The target is the DUF2007 domain-containing protein from Psychrobacter.

Target sequence: MTDQVDNWHKLARYDTNIQGELHANLLRNNDITVSLQPLSAMPGMNSGIVLWVQDTDLVHAKRILDSIDKDAASLPETDDDNGGTL

Starting nanobody, numbered sequentially along the chain: QVQLQESGGGLVQAGGSLRLSCTTSGFTSSIQAISWFRQAPGEEREFVGAIRSPSGSTYYADSVKGRFTISRDNAKNTFYLQMNSLKTEDTAVYYCAATVLYITNLSLEEFYDYWGQGTQVTVSS

All structures and binding effects described here are computed predictions, not measurements.

## Candidate 1: positions 52 and 57

In the binder's CDR2, arginine 52 and serine 57 both change to asparagine. Arg52 forms a salt bridge with target Asp69, while Ser57 has no lasting contact. The pair is computed to be strongly unfavorable. No reliable binding pose emerges, plausibly because neutral asparagine cannot replace the charge pairing.

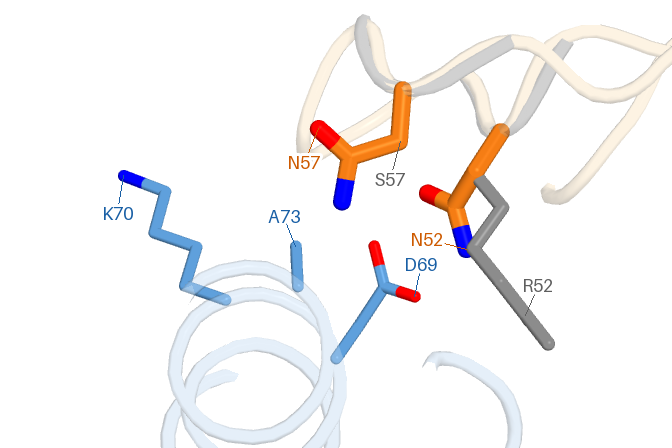
Arginine 52 and serine 57 to asparagine, overlaid on the earlier pose, with old side chains gray, new ones orange, and target Asp69, Lys70 and Ala73 blue. Throughout, dashed lines are the polar contacts of just the one model drawn; only those that persist from model to model count as bonds in the text.

## Candidate 2: positions 102 and 105

CDR3 takes tyrosine 102 to isoleucine and asparagine 105 to glycine. Tyr102 makes backbone hydrogen bonds with target Leu11 and Arg13 and nestles against Ala12, Tyr14, His23 and Leu65. Asn105 grazes target Asp15. The calculation strongly disfavors this candidate and cannot place it confidently. Isoleucine probably covers too little of the ring's surface, and glycine may loosen the loop.

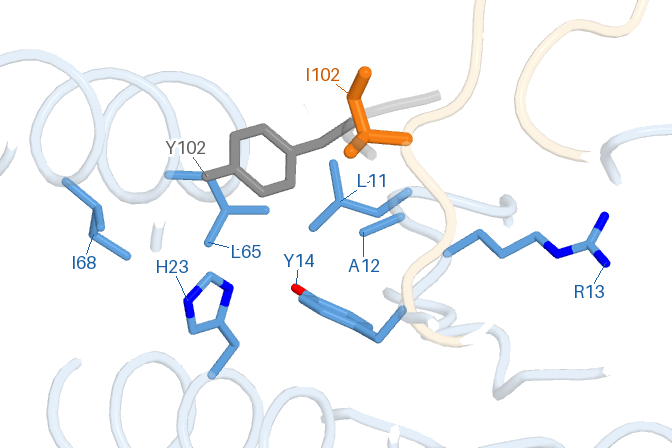
Tyrosine 102 to isoleucine, overlaid on the earlier pose near target Ala12, Tyr14, His23 and Leu65.

## Candidate 3: positions 101 and 108

The mutations are leucine 101 to threonine and leucine 108 to arginine. Leu101 rests on target Lys10 and Leu11, and Leu108 on target Asn46. The result is computed to be unfavorable. The pose is uncertain, but losing two hydrophobic side chains is a likely cost.

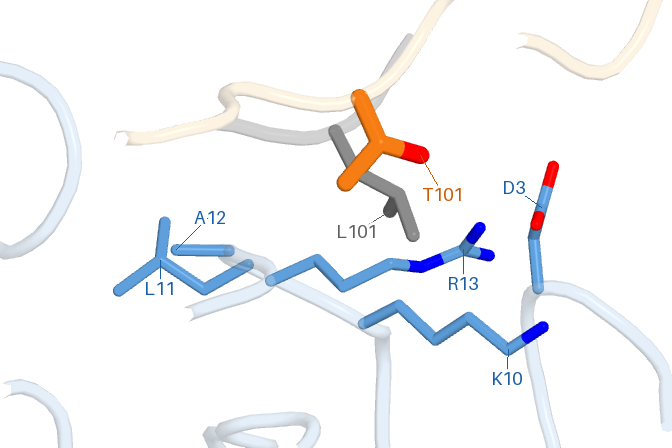
Leucine 101 to threonine, beside target Lys10, Leu11 and Ala12.

## Candidate 4: positions 32 and 110

Glutamine 32 to arginine, in CDR1, accompanies glutamate 110 to alanine. Gln32 brushes target Lys62 and Asp66. Glu110 hydrogen-bonds to target Asn46 and, through its backbone, Arg13. The pair is favored by the calculation and becomes the best design so far.

In a shifted pose, Arg32 forms a salt bridge with target Asp66, while Ala110 keeps only the backbone bond. The new charge pair on the target's helix likely helps, though neither mutation is tested alone.

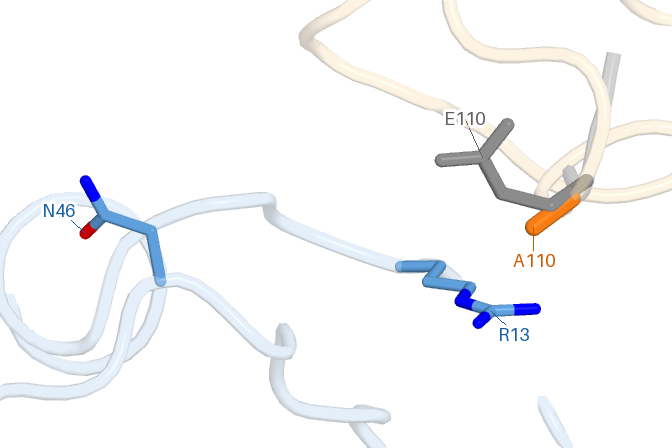
Glutamate 110 to alanine, with target Arg13 and Asn46.

## Candidate 5: positions 54 and 100

This candidate changes proline 54 to histidine and valine 100 to arginine. Pro54 lies against target Asp66, and Val100 just reaches target Asp3. It is computed to be strongly unfavorable. With no dependable pose, contacts cannot explain why.

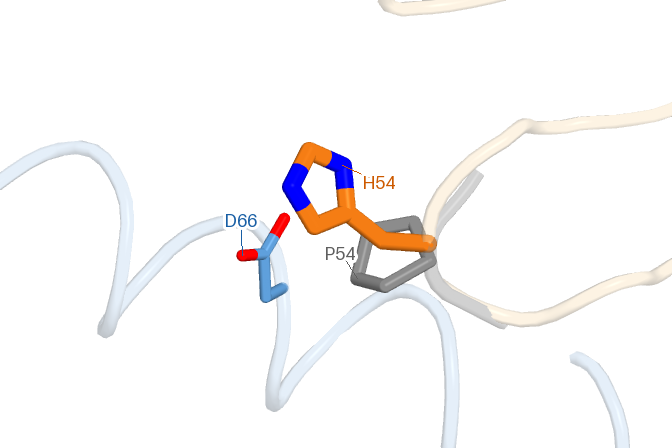
Proline 54 to histidine, overlaid on the earlier pose beside target Asp66.

## Candidate 6: positions 101 and 103

Leucine 101 to tryptophan is paired with isoleucine 103 to leucine. Leu101 contacts target Lys10 and Leu11, while Ile103 skims target Arg13. The combination is heavily disfavored by the calculation. Its placement is unresolved, and tryptophan may be too bulky to lie along this target strand.

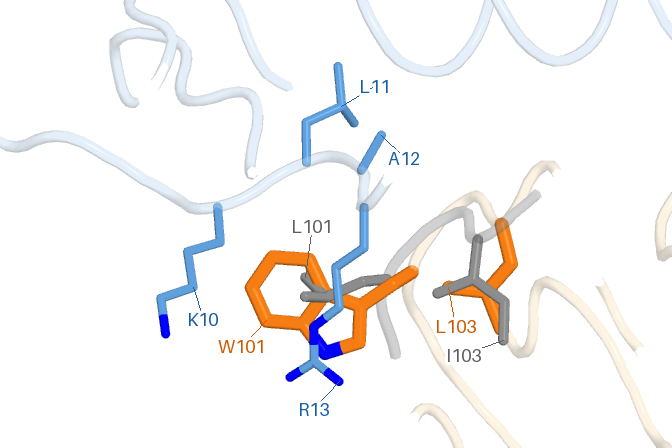
Leucine 101 to tryptophan and isoleucine 103 to leucine, along target Lys10 through Arg13.

## Candidate 7: positions 102 and 105

Here the mutations are tyrosine 102 to glutamate and asparagine 105 to glutamine. Tyr102 spans the target's strand and helices, and Asn105 now hydrogen-bonds to target Asp15. The changes are computed to be very unfavorable, leaving no trustworthy pose. Burying a charge where the aromatic ring sat is probably costly, and the longer glutamine may miss the hydrogen bond.

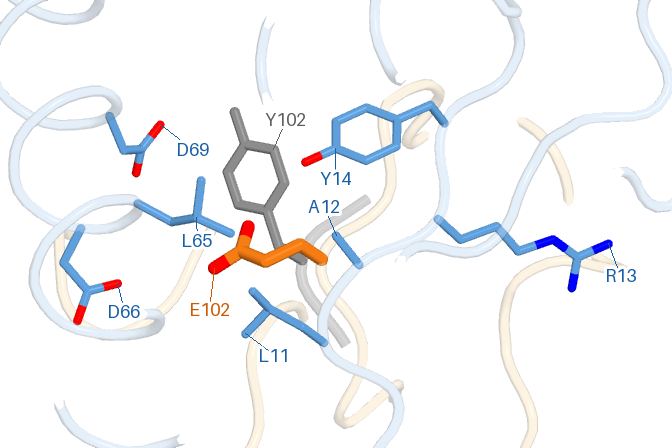
Tyrosine 102 to glutamate, overlaid on the earlier pose near target Tyr14, Leu65, Asp66 and Asp69.

## Candidate 8: positions 100 and 102

Valine 100 to isoleucine comes with tyrosine 102 to leucine. Val100 grazes target Asp3, and Tyr102 touches target Ala12, Tyr14, His23 and Leu65. The calculation disfavors the pair.

The pose shifts, leaving Ile100 without a steady partner and bringing binder Leu108 against target Asn46. Leu102 retains both backbone bonds but packs only against target Ala12, suggesting that backbone pairing cannot substitute for the ring's reach.

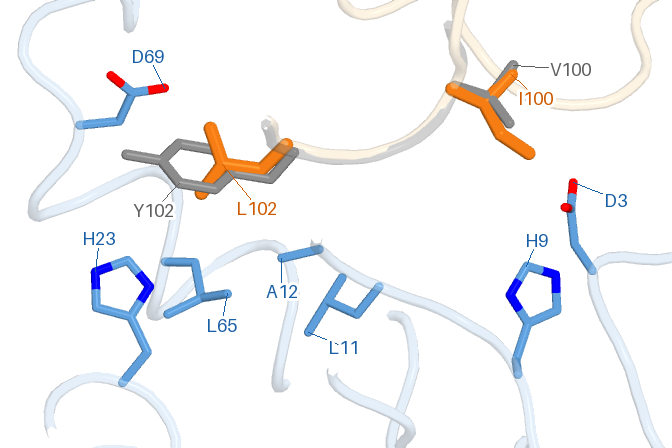
Tyrosine 102 to leucine and valine 100 to isoleucine, with target Asp3, Ala12, His23 and Leu65.

## Candidate 9: positions 54 and 103

Proline 54 to histidine and isoleucine 103 to leucine now appear together. Pro54 sits against target Asp66, and Ile103 scarcely meets target Arg13. This pairing is computed to be favorable, and both mutations carry forward.

As the pose adjusts, binder Leu103 settles against target Arg13 and binder Leu108 against target Asp15. His54 only brushes target Asp66 and Asp69. Leucine branches farther from the backbone and may fit arginine's aliphatic stem better. The result also hints that Arg100 and Trp101 were the binder's liabilities in candidates 5 and 6.

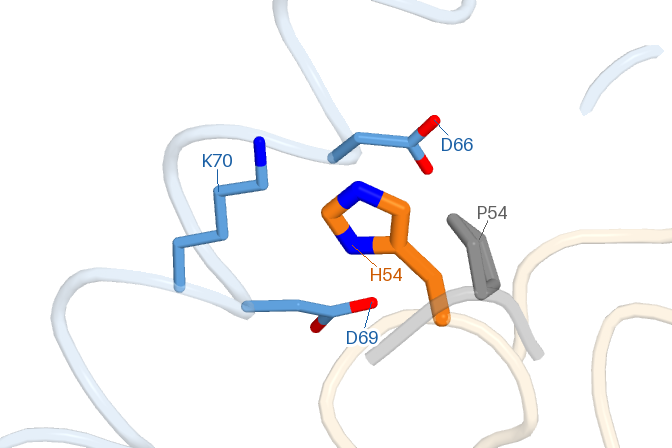
Proline 54 to histidine, near target Asp66, Asp69 and Lys70.

## Candidate 10: positions 57 and 103

Serine 57 to asparagine joins the reversal of leucine 103 to isoleucine. Ser57 has no stable partner, whereas Leu103 leans on target Arg13. The candidate is disfavored by the calculation. In the altered pose, Asn57 gains nothing and Ile103 hardly reaches target Arg13, which may account for the loss.

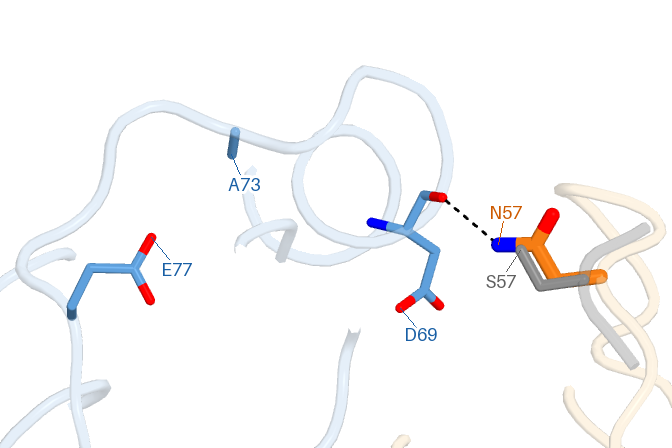
Serine 57 to asparagine, with target Asp69, Ala73 and Glu77.

## Candidate 11: positions 101 and 104

Leucine 101 and threonine 104 both change to isoleucine. Leu101 lies along target Lys10, Leu11 and Ala12, and Thr104 against target Tyr14 and Gln19. The outcome is computed to be strongly unfavorable. The pose moves, yet those contacts persist and Ile104 adds a backbone bond to target Arg13, so the contacts do not explain the result.

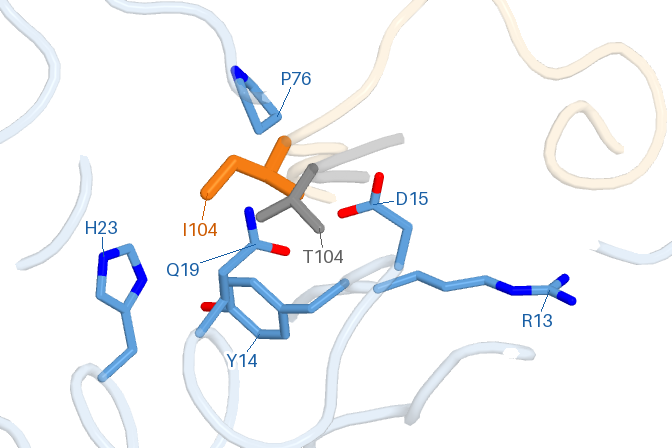
Threonine 104 to isoleucine, beside target Arg13, Tyr14 and Gln19.

## Candidate 12: positions 32 and 103

The mutations are arginine 32 to alanine and leucine 103 to isoleucine. Arg32 pairs with target Asp66, and Leu103 contacts target Arg13. The calculation strongly disfavors them. Ala32 loses contact in the shifted pose, while Ile103 this time stays against target Arg13, making the missing salt bridge the likelier cause.

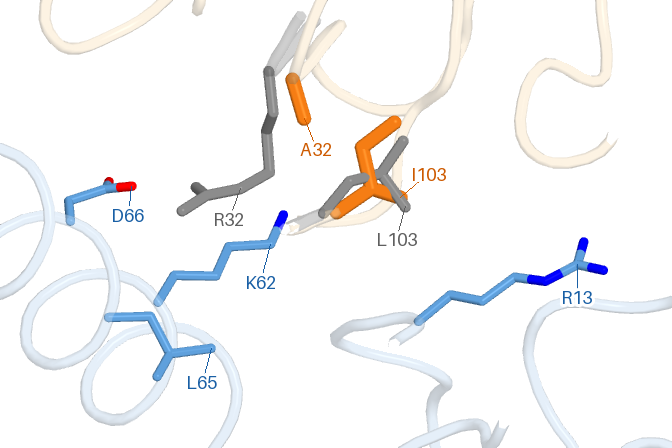
Arginine 32 to alanine and leucine 103 to isoleucine, with target Arg13 and Asp66.

## Candidate 13: positions 32 and 101

Arginine 32 to alanine recurs alongside leucine 101 to glutamate. Arg32 bridges to target Asp66, and Leu101 covers target Lys10 through Ala12. This candidate is computed to be highly unfavorable. No clear pose forms, plausibly because a charge pair and a hydrophobic contact disappear together.

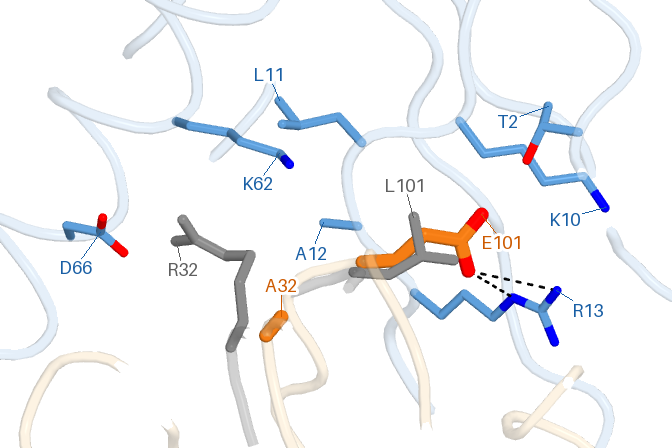
Leucine 101 to glutamate and arginine 32 to alanine, near target Lys10, Leu11 and Asp66.

## Candidate 14: positions 106 and 108

Leucine 106 to phenylalanine is combined with leucine 108 to isoleucine. Leu106 makes no consistent contact, and Leu108 rests on target Asp15. The pair is strongly favored by the calculation and becomes the best design so far.

With the pose shifted, Ile108 touches both target Asp15 and Asn46, while Phe106 has no steady partner. Isoleucine may fit these target loops better, and phenylalanine may shape CDR3 indirectly, but the contacts explain little of so large a gain.

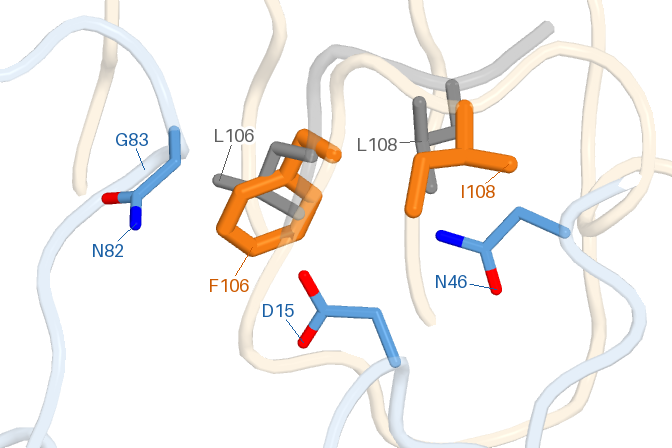
Leucine 108 to isoleucine and leucine 106 to phenylalanine, with target Asp15, Asn46, Asn82 and Gly83.

## Candidate 15: positions 105 and 106

This candidate takes asparagine 105 to serine and phenylalanine 106 to tyrosine. Asn105 touches and hydrogen-bonds to target Asp15, while Phe106 lacks a regular contact. It is computed to be very unfavorable. The pose is uncertain, though serine may be too short to keep the bond.

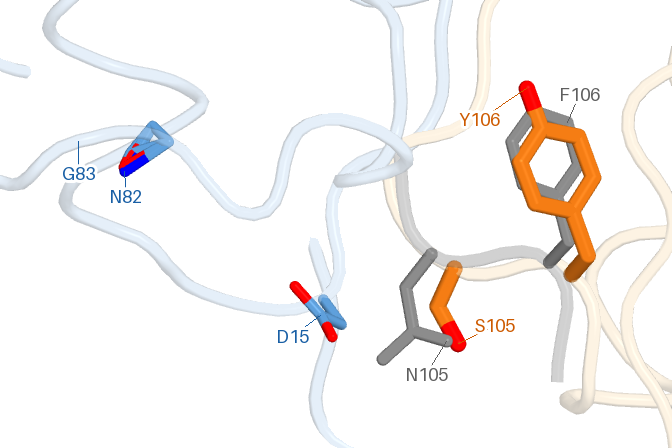
Asparagine 105 to serine and phenylalanine 106 to tyrosine, near target Asp15, Asn82 and Gly83.

## Candidate 16: positions 100 and 110

Valine 100 and alanine 110 both change to glutamate. Val100 skims target Asp3, and the Ala110 backbone bonds to target Arg13. The effect is computed to be about neutral, and neither mutation is kept.

The pose shifts, and Glu110 preserves the backbone bond. Glu100 approaches the like-charged target Asp3, a possible penalty offset perhaps by new contact between binder Phe111 and target Ser47.

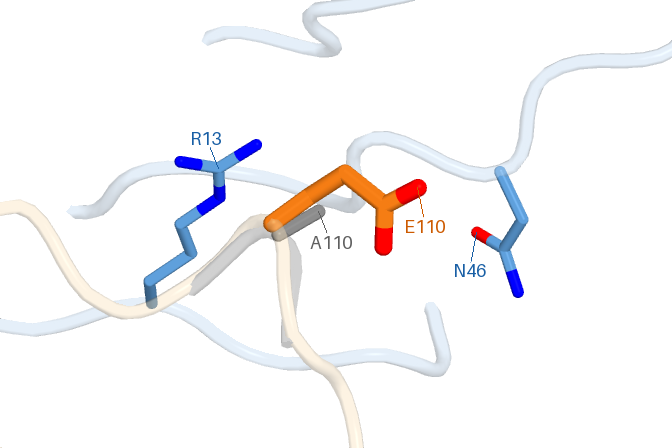
Alanine 110 to glutamate, beside target Arg13 and Asn46.

## Candidate 17: positions 59 and 101

Tyrosine 59 to leucine accompanies leucine 101 to phenylalanine. Tyr59 has no persistent contact, while Leu101 lines target Lys10 through Ala12. The pair is disfavored by the calculation.

Leu59 remains unengaged. Phe101 gains target Asp3 and Arg13 but loses Ala12. In the changed pose, binder Asp113 forms a salt bridge with target Arg13, and binder Phe111 leaves target Gly48. The larger ring may displace the loop from a better fit.

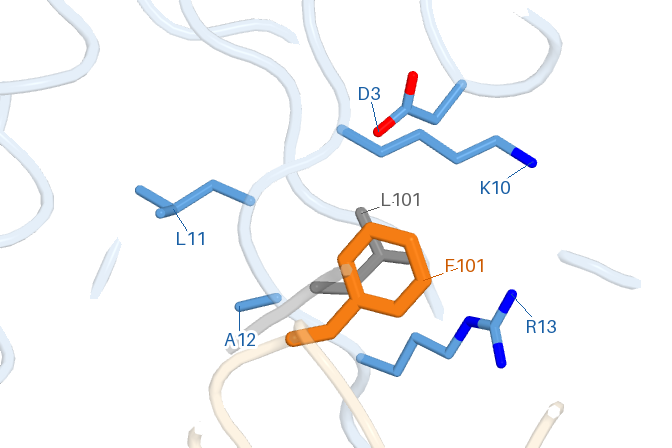
Leucine 101 to phenylalanine, with target Asp3 and Lys10 through Arg13.

## What the predictions favor

Candidate 14 is the best overall and is strongly favored over the start by the calculation. Its new residues are Arg32, His54, Leu103, Phe106, Ile108 and Ala110.

Final sequence: QVQLQESGGGLVQAGGSLRLSCTTSGFTSSIRAISWFRQAPGEEREFVGAIRSHSGSTYYADSVKGRFTISRDNAKNTFYLQMNSLKTEDTAVYYCAATVLYLTNFSIEAFYDYWGQGTQVTVSS

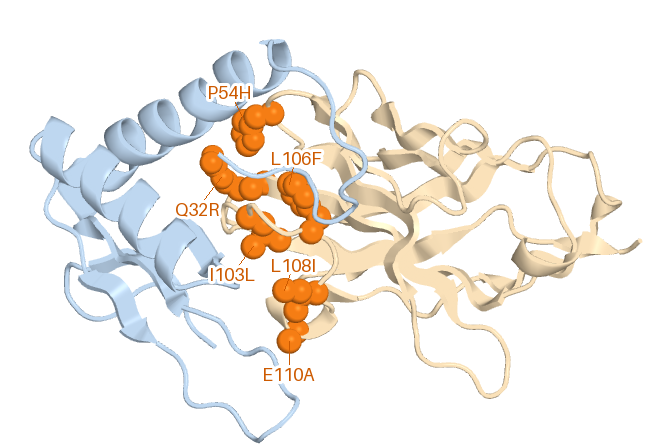
The final complex, with the target pale blue, the binder pale orange, and side chains that differ from the start as orange spheres.

The predictions favor a CDR3 that pairs its backbone with target Leu11 and Arg13. Binder Tyr102 is central, reaching target Tyr14, His23 and Leu65 and, in the final model, hydrogen-bonding to Asp69. Leucines are preferred on either side, at 101 and 103. Farther along, the favored binder keeps Thr104 against target Tyr14, Asn105 bonded to target Asp15, and hydrophobic Ile108 and Phe111 against the target's loops, with Phe106 perhaps helping indirectly. On the helix, target Asp66 and Asp69 are best met by positive side chains, binder Arg32 and Arg52.

Because mutations come in pairs, single-residue lessons remain inferences. The predictions argue against removing either arginine, replacing the ring at 102, changing the polar residues at 104 and 105, or putting polar, beta-branched or aromatic side chains at 101.